Reading substitutions in a binder against a bacterial Mur ligase domain protein

The target is a Mur ligase C-terminal domain-containing protein from Bacteria.

Target sequence: MGRWQTIGNNPRIVCDTGHNEAGIAQILEQINSIPYKKLHIVFGVVDDKNIDSILTMLPKEATYYFCKASIPRALDEKILFEKAAKFNLNGNSFKNVELALESARQNAQKEDFIFVGGSTFVVADLLELGS

Starting binder sequence: SEEALRVLEQNYKDFLEEFEENKQILLEEAQKTGSAESFDAVRRLMRKGELGIEFFARLFKQVLQ

Co-folded model of the target and the binder:
């Protein structure tokens, strides 16, 4: 897998660089092994032609925070949100990773779980916030 | 495990390819415009590349131990 990394607690915050079907499937398997009250997913993709297959896999019970990593090829967050809505994924769009994560933190309780990923550049932007 | 290493290597390759593509876009923009903003965008991307490489290096170390 893309190496599940805990980056925060209360609520638990995890990032992973998995971005293709196999990577996402393994991430979801790990998420399903963790007890949590609510799942929050901060999610952005780079110009990915296979996004529909990824969106089909994502859990519908989660609250989504779609965002655009700070690179030119990242998929527009409003477009991603609109695509995700067709798969019954509930949430909002945010201009960048920082705003998406801030919203997830504000909505989460300490027993909740926050996952951040969808592309390696979402993870890179997250790492930059902590530096 | 062998599978974990293979997945990590593919993720790293994908990261490097995407980094190069975004770098080329921003370098072309900087060449066309010459603006302070366009140069700053290149600098920020290079920083993200550096952070990503360091992150993958740590992940490789974890997998190989």
């Amino acid at each position: 897998m893309g190496r599940w990394q805990t980056i925060g607690n209360n609520p638990r915050i995890v990032c992973d660089t998995g971005h293709n079907e196999a990577g996402i499937a393994q991430i979801l398997e790990q998420i399903n092994s963790i007890p949590y009250k609510k799942l929050h997913i901060v999610f952005g993709v780079v110009d990915d032609k296979n996004i529909d297959s990824i969106l089909t896999m994502l859990p519908k019970e989660a609250t989504y925070y779609f965002c655009k990593a700070s690179i030119p090829r990242a998929l527009d967050e409003k477009i991603l949100f609109e695509k995700a809505a067709k798969f019954n994924l509930n949430g909002n769009s945010f201009k960048n990773v920082e705003l998406a994560l801030e919203s997830a933190r504000q909505n989460a309780q300490k027993e909740d779980f926050i996952f951040v990923g969808g592309s390696t550049f979402v993870v890179a932007d997250l790492l930059e916030l902590g530096s | 495990s062998e599978e974990a290493l293979r997945v990590l290597e593919q993720n790293y390759k994908d990261f490097l390819e995407e980094f190069e593509e975004n770098k080329q876009i921003l370098l072309e923009e900087a060449q066309k415009t010459g603006s302070a903003e366009s140069f700053d965008a290149v600098r920020r991307l290079m920083r993200k590349g550096e952070l990503g490489i360091e992150f993958f290096a740590r992940l490789f170390k974890q997998v190989l131990q």

Every structure and every binding effect described here is a computed prediction, not a laboratory result.

1. Round 1 makes V7S/N22Y in the starting design, which serves as the first current lead. Valine 7 becomes serine and asparagine 22 becomes tyrosine, both on the binder's first helix. Binding with V7S/N22Y is predicted to worsen by a large margin. In the current lead, V7 rests against target M1, while N22 sits against the target loop I71, P72 and R73 and its side chain hydrogen-bonds to the backbone of R73. With the pair in place, the model no longer settles on a trustworthy placement, so there are no new contacts to read. One possible reason is that bulky tyrosine cannot replace a compact amide in that loop, but the two substitutions are not separated here. The current lead stays as it was.

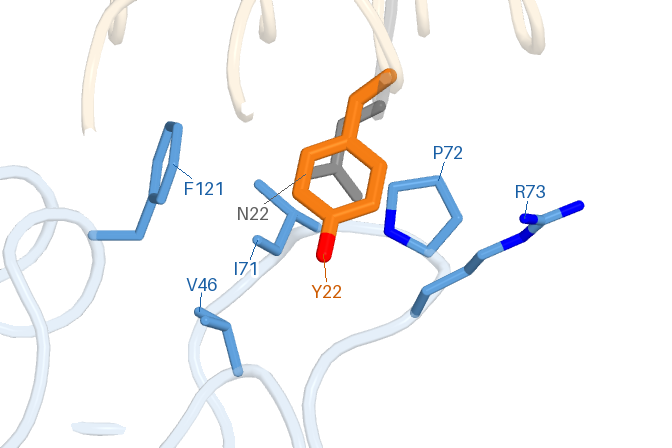
Close-up of N22Y, with the old side chain in gray, the new one in orange and target residues V46, I71, P72, R73 and F121 in blue. The close-ups each come from a single predicted structure, whose polar contacts are dashed; the text counts only contacts that most of the models share.

2. Round 2 makes N22F/V63L, the first on helix one and the second near the end of the binder's second helix. With N22F/V63L, the binder is predicted to hold the target far less firmly. Before the change, N22 has the loop contacts and backbone hydrogen bond described above, and V63 lies against target R3. Afterwards the model again gives no dependable interface at either position. Phenylalanine has no polar group in its side chain, so it cannot make the hydrogen bond that N22 makes to R73, which may contribute to the loss. V63L could contribute too. The current lead does not change.

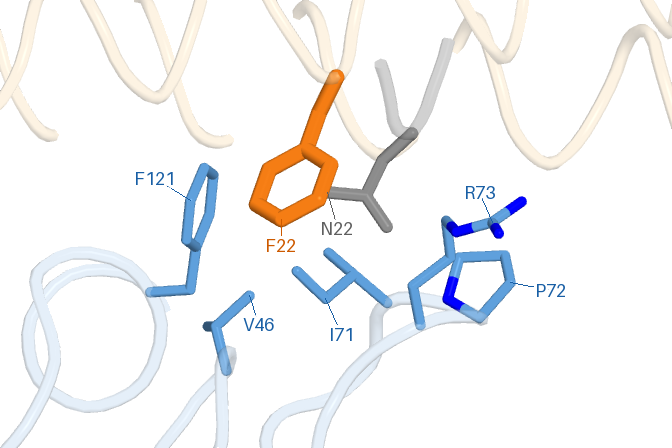
Close-up of N22F, with target residues V46, I71, P72, R73 and F121.

3. Round 3 makes D14E/F19W, two substitutions on the first helix. Binding call for D14E/F19W: predicted to be plainly weaker than the current lead. D14 starts with both a hydrogen bond to target H19 and close side-chain contact with it; E14 keeps the hydrogen bond but loses the close contact. F19 touches target F121, and W19 still does. Nearby, binder N11 also loses its contact with H19. The weakened grip around H19 is a plausible reason, perhaps because glutamate is longer than aspartate, though the pair leaves the blame unassigned. The current lead is kept.

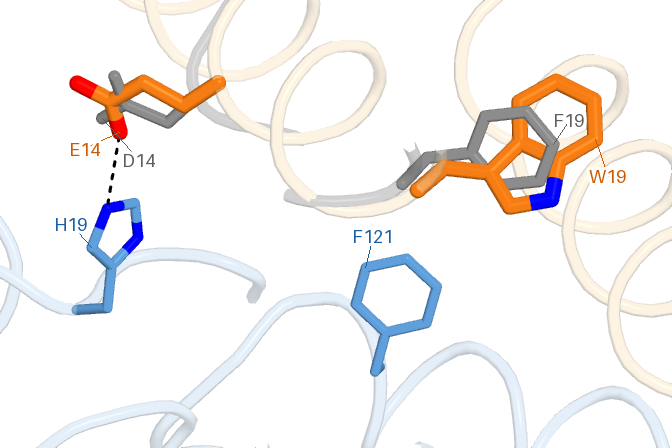
Close-up of D14E and F19W, with target residues H19 and F121.

4. Round 4 makes a single substitution, I53T, on the second helix. The predicted call for I53T is that it enhances binding, by a plain margin. Neither the isoleucine nor the threonine has a lasting contact with the target, so this position does its work, whatever it is, from outside the interface. Elsewhere the picture is mixed: binder F55 gains contact with target C15, while V7 loses M1, L8 loses R3 and E18 loses its salt bridge with R73. These contacts do not explain the gain, and it is better to say so than to invent a reason. I53T is carried forward into the current lead.

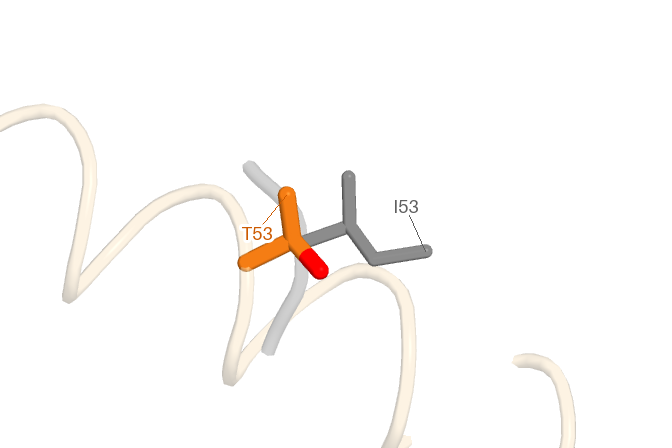
Close-up of I53T, where no target residue is close enough to be drawn.

5. Round 5 makes A4Q/N22D, both on the first helix. Taken as a pair, A4Q/N22D appears binding-neutral in the predictions. A4 only grazes target R3, and Q4 only grazes target Q26 instead. N22 and D22 make the same contacts: both lie against I71, P72 and R73, and both side chains hydrogen-bond to the backbone of R73. Binder E18 also regains its salt bridge with R73 and touches F121, without any predicted benefit overall. Asparagine and aspartate are close in size and both polar, which probably explains why the loop accepts the exchange. The current lead stays in place, with A4 and N22.

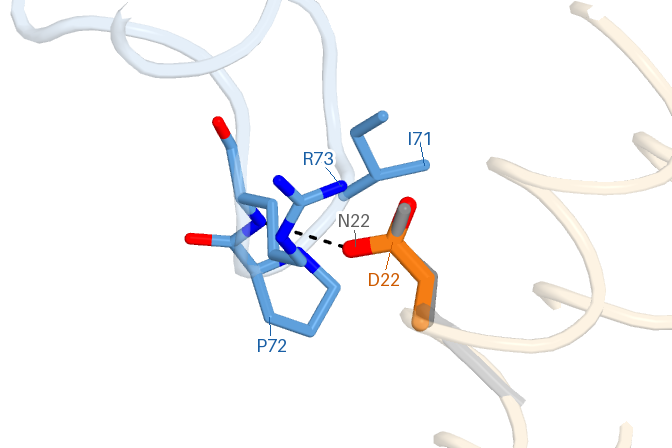
Close-up of N22D, with target residues I71, P72 and R73.

6. Round 6 makes E18D/F55M, one substitution on each helix. When E18D/F55M is introduced, the modelled complex with the target is much weaker. F55 begins in the middle of a broad patch, touching target Q5, C15, D16, T17, V123 and L127. M55 keeps only T17 and V123, and the neighboring binder residue F56 loses its own contact with T17. At the other site, E18 touches V46, and D18 touches V46 and F121. The shrunken contact around position 55 suggests that methionine does not fill the space of the aromatic ring, although E18D came along with it and is not cleared. The current lead is unchanged.

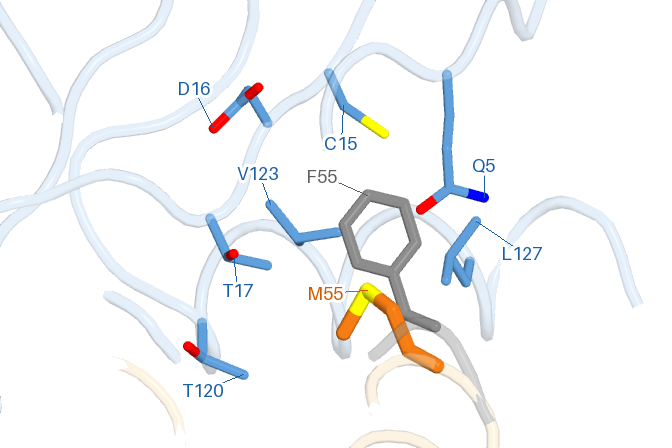
Close-up of F55M, with target residues Q5, C15, D16, T17, T120, V123 and L127.

7. Round 7 makes L8V/F15D, both on the first helix. Binding with L8V/F15D is predicted to worsen greatly. L8 has no lasting target contact in the current lead, and neither does V8. F15 lies against target T120 and F121; D15 keeps T120, now with a hydrogen bond, but gives up F121. Around it, D14 loses H19 and F19 loses F121, while N11 gains a hydrogen bond to N20 and E18 regains R73. A likely reason is that a charged side chain is a poor partner for aromatic F121, and the new polar contacts do not make up for it. The current lead is retained.

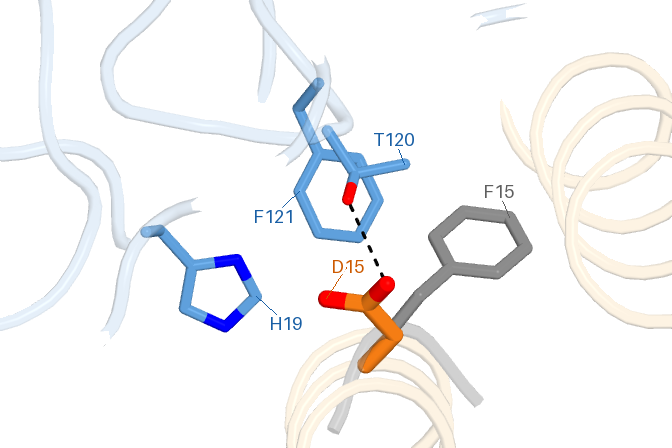
Close-up of F15D, with target residues H19, T120 and F121.

8. Round 8 makes Q62R alone, near the end of the second helix. With Q62R, the binder is predicted to hold the target less firmly, a plain loss. Q62 touches target G2. R62 reaches further along the same strand end, and its side chain hydrogen-bonds to the backbone of G2 and W4. On contacts alone this looks like an improvement, so they do not explain the result. The useful lesson is that an added hydrogen bond does not guarantee a better predicted complex. The current lead keeps Q62.

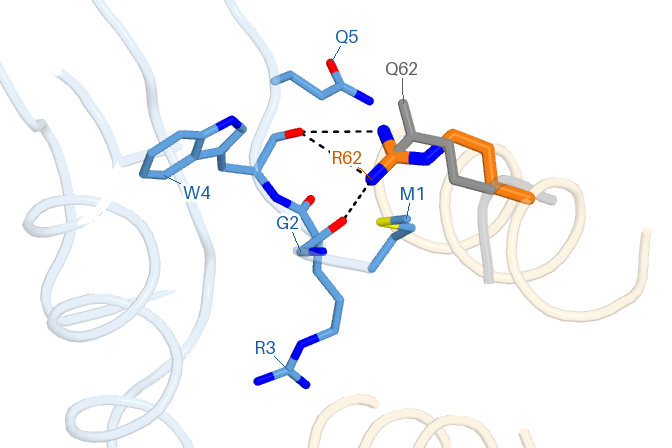
Close-up of Q62R, with target residues M1, G2, R3, W4 and Q5.

9. Round 9 makes A4V/G52A, one substitution on each helix. Binding call for A4V/G52A: predicted to be plainly improved relative to the current lead. Both sites sit at the margin of the interface. A4 grazes target R3, and V4 grazes R3 and Q26; G52 grazes T120, and A52 grazes T120 and A124. Binder K48 loses a contact with F121. The slightly larger nonpolar side chains may fill the edges a little better, but the contact changes are small and the pair does not show which substitution matters. Both are carried forward, joining I53T in the current lead.

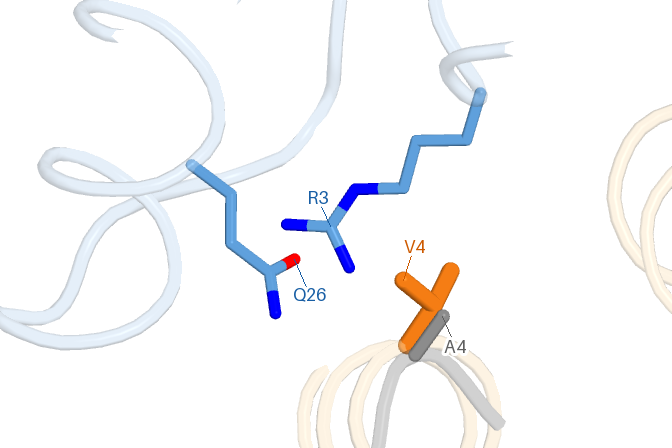
Close-up of A4V, with target residues R3 and Q26.

10. Round 10 makes L59I/Q62R, two neighbors on the second helix. The predicted call for L59I/Q62R is that it enhances binding, again by a plain margin. L59 touches target R3 and Q5, and I59 keeps only R3. Q62 hydrogen-bonds to Q5, whereas the R62 side chain hydrogen-bonds to the backbone of R3 and W4. On the first helix, N11 gives up H19 but gains hydrogen bonds to R3 and to the backbone of T17, and V7 gains A22. The added polar contacts may help. Yet Q62R alone looked unfavorable in round 8, so its value seems to depend on its surroundings: L59I, the round 9 substitutions, or both could make the difference. L59I and Q62R are carried forward.

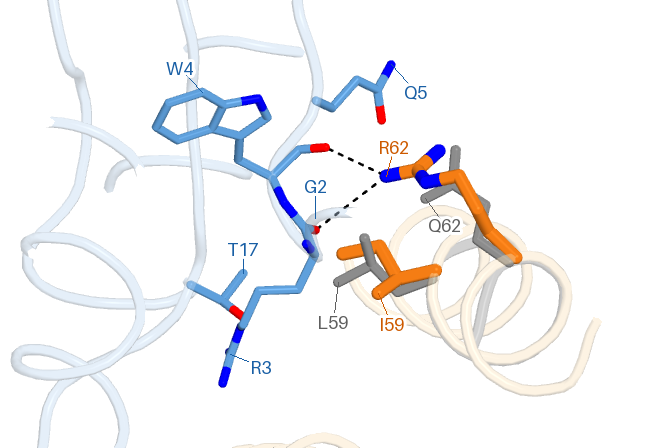
Close-up of Q62R and L59I, with target residues G2, R3, W4, Q5 and T17.

11. Round 11 makes F15K/N22Y, both on the first helix. Taken as a pair, F15K/N22Y appears to disfavor binding strongly in the predictions. F15 rests on T120 and F121, and N22 keeps its contacts with I71, P72 and R73. After the change, neither position has a reliable modelled contact. Lysine brings charge where an aromatic side chain had met F121, which may hurt, and tyrosine at 22 may hurt as well; the pair cannot divide the loss. The current lead keeps F15 and N22.

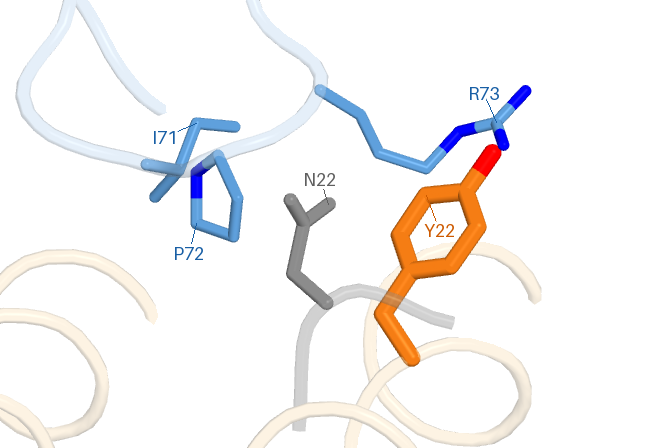
Close-up of N22Y laid onto the earlier design's pose, with target residues I71, P72 and R73.

12. Round 12 makes F19W/E21D on the first helix. When F19W/E21D is introduced, the modelled complex with the target is no different. F19 touches F121, and W19 does the same. E21 forms a salt bridge with target R73, while D21 has no lasting contact; meanwhile, K48 picks up F121. Since both are aromatic, tryptophan can plausibly stand in for phenylalanine here. The salt bridge lost at 21 either matters little or is offset elsewhere. The current lead stands.

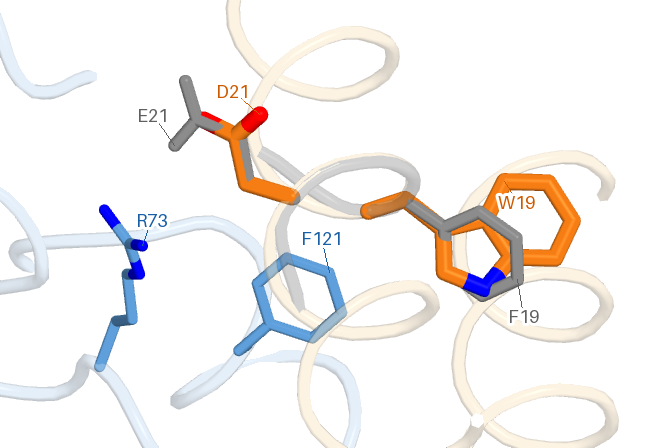
Close-up of F19W and E21D, with target residues R73 and F121.

13. Round 13 makes N11Y/F55T, one substitution on each helix. Binding with N11Y/F55T is predicted to worsen sharply. N11 hydrogen-bonds to target R3 and T17 and to the backbone of T17 and G18, and F55 covers Q5, C15, T17, V123 and L127. With both replaced, the model offers no dependable contacts at either site. Threonine is much smaller than phenylalanine and would leave much of that patch uncovered, a likely contributor, but N11Y may be just as costly. The current lead is unaltered.

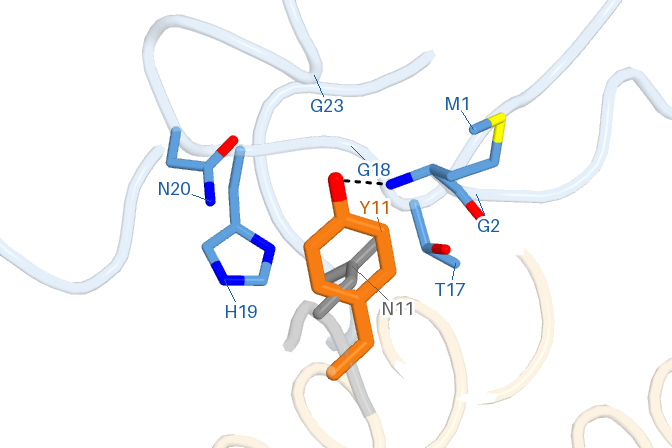
Close-up of N11Y, with target residues M1, G2, T17, G18, H19, N20 and G23.

14. Round 14 makes D14N/K48E, again one on each helix. With D14N/K48E, the binder is predicted to hold the target far less firmly. D14 hydrogen-bonds to H19. K48 hydrogen-bonds to S70 and forms salt bridges with target D125 and E128. Neither replacement has a trustworthy modelled contact. Glutamate at 48 would place negative charge near two acidic target residues, so repulsion is a reasonable inference, though D14N is not ruled out. The current lead remains.

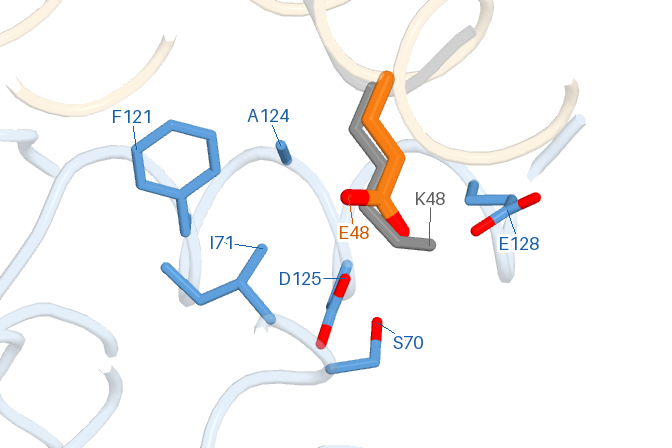
Close-up of K48E laid onto the earlier design's pose, with target residues S70, I71, F121, A124, D125 and E128.

15. Round 15 makes E18Q/R47Q, one on each helix. Binding call for E18Q/R47Q: predicted to be unchanged relative to the current lead. E18 touches V46, and Q18 touches V46 and F121. R47 grazes E128 and S131, and Q47 grazes only E128. Both substitutions remove a charge while keeping a polar side chain, which suggests that neither charge is essential in this setting. The current lead keeps E18 and R47.

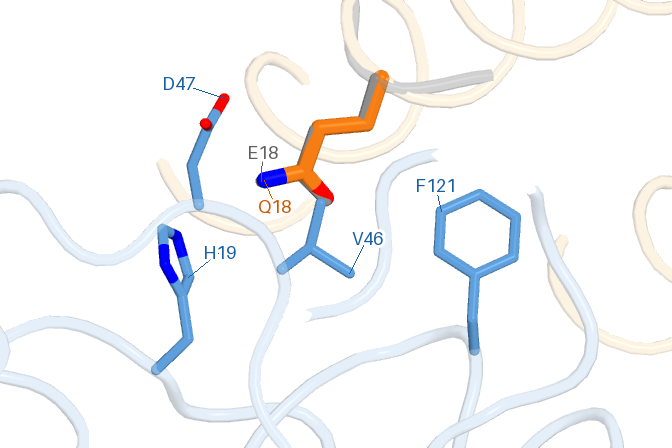
Close-up of E18Q, with target residues H19, V46, D47 and F121.

16. Round 16 makes N11M alone, on the first helix. The predicted call for N11M is that it sharply reduces binding. N11 brings hydrogen bonds to R3, T17 and the backbone of T17 and G18. M11 still has plenty of neighbors, touching R3, G18, H19 and G23, but it makes none of those hydrogen bonds. Because nothing else changed, the loss belongs to this position, and the missing polar interactions are the likely reason. The current lead keeps N11.

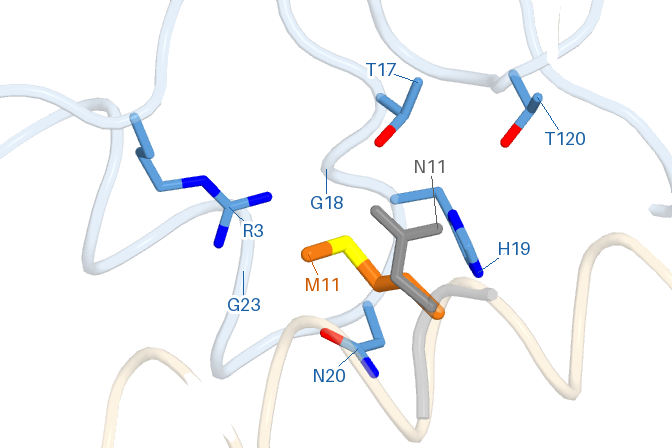
Close-up of N11M, with target residues R3, T17, G18, H19, N20, G23 and T120.

The overall best design is therefore the lead from round 10, carrying A4V, G52A, I53T, L59I and Q62R. It is predicted to bind far better than the starting design.

Final binder sequence: SEEVLRVLEQNYKDFLEEFEENKQILLEEAQKTGSAESFDAVRRLMRKGELATEFFARIFKRVLQ

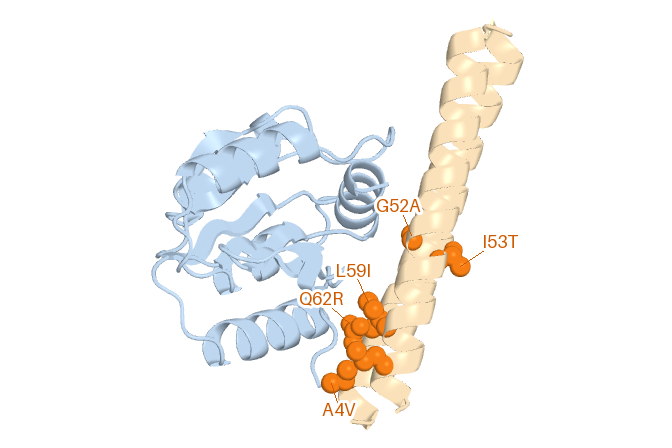
The whole final complex, with the target in pale blue, the binder in pale orange and the side chains that differ from the start as orange spheres.

What this target wants from a binder

The predictions favor an aromatic core flanked by well-placed polar residues. F55 belongs over Q5, C15, T17, V123 and L127, and F15 over T120 and F121; smaller or nonaromatic replacements at 55, and charged ones at 15, appeared only in pairs that fared much worse. Position 19 also favors an aromatic side chain facing F121, with tryptophan apparently tolerable.

Among the polar sites, N11 has the clearest evidence, since methionine alone was costly. Position 22 favors a compact polar side chain beside I71, P72 and R73: aspartate was accepted, while every pair with an aromatic there did badly. A positive charge at 48 suits S70, D125 and E128, and aspartate at 14 suits H19, though both lessons rest on paired substitutions. The acidic residues at 18 and 21 look more negotiable, although E18D was part of one poor pair.

Arginine at 62 needs the right context, and I53T shows that a position away from the interface can matter without the contacts saying why. What the predictions advise against is putting bulky aromatics at 22, greasy side chains at 11, charge at 15 or negative charge at 48, and judging a substitution by its hydrogen bonds alone.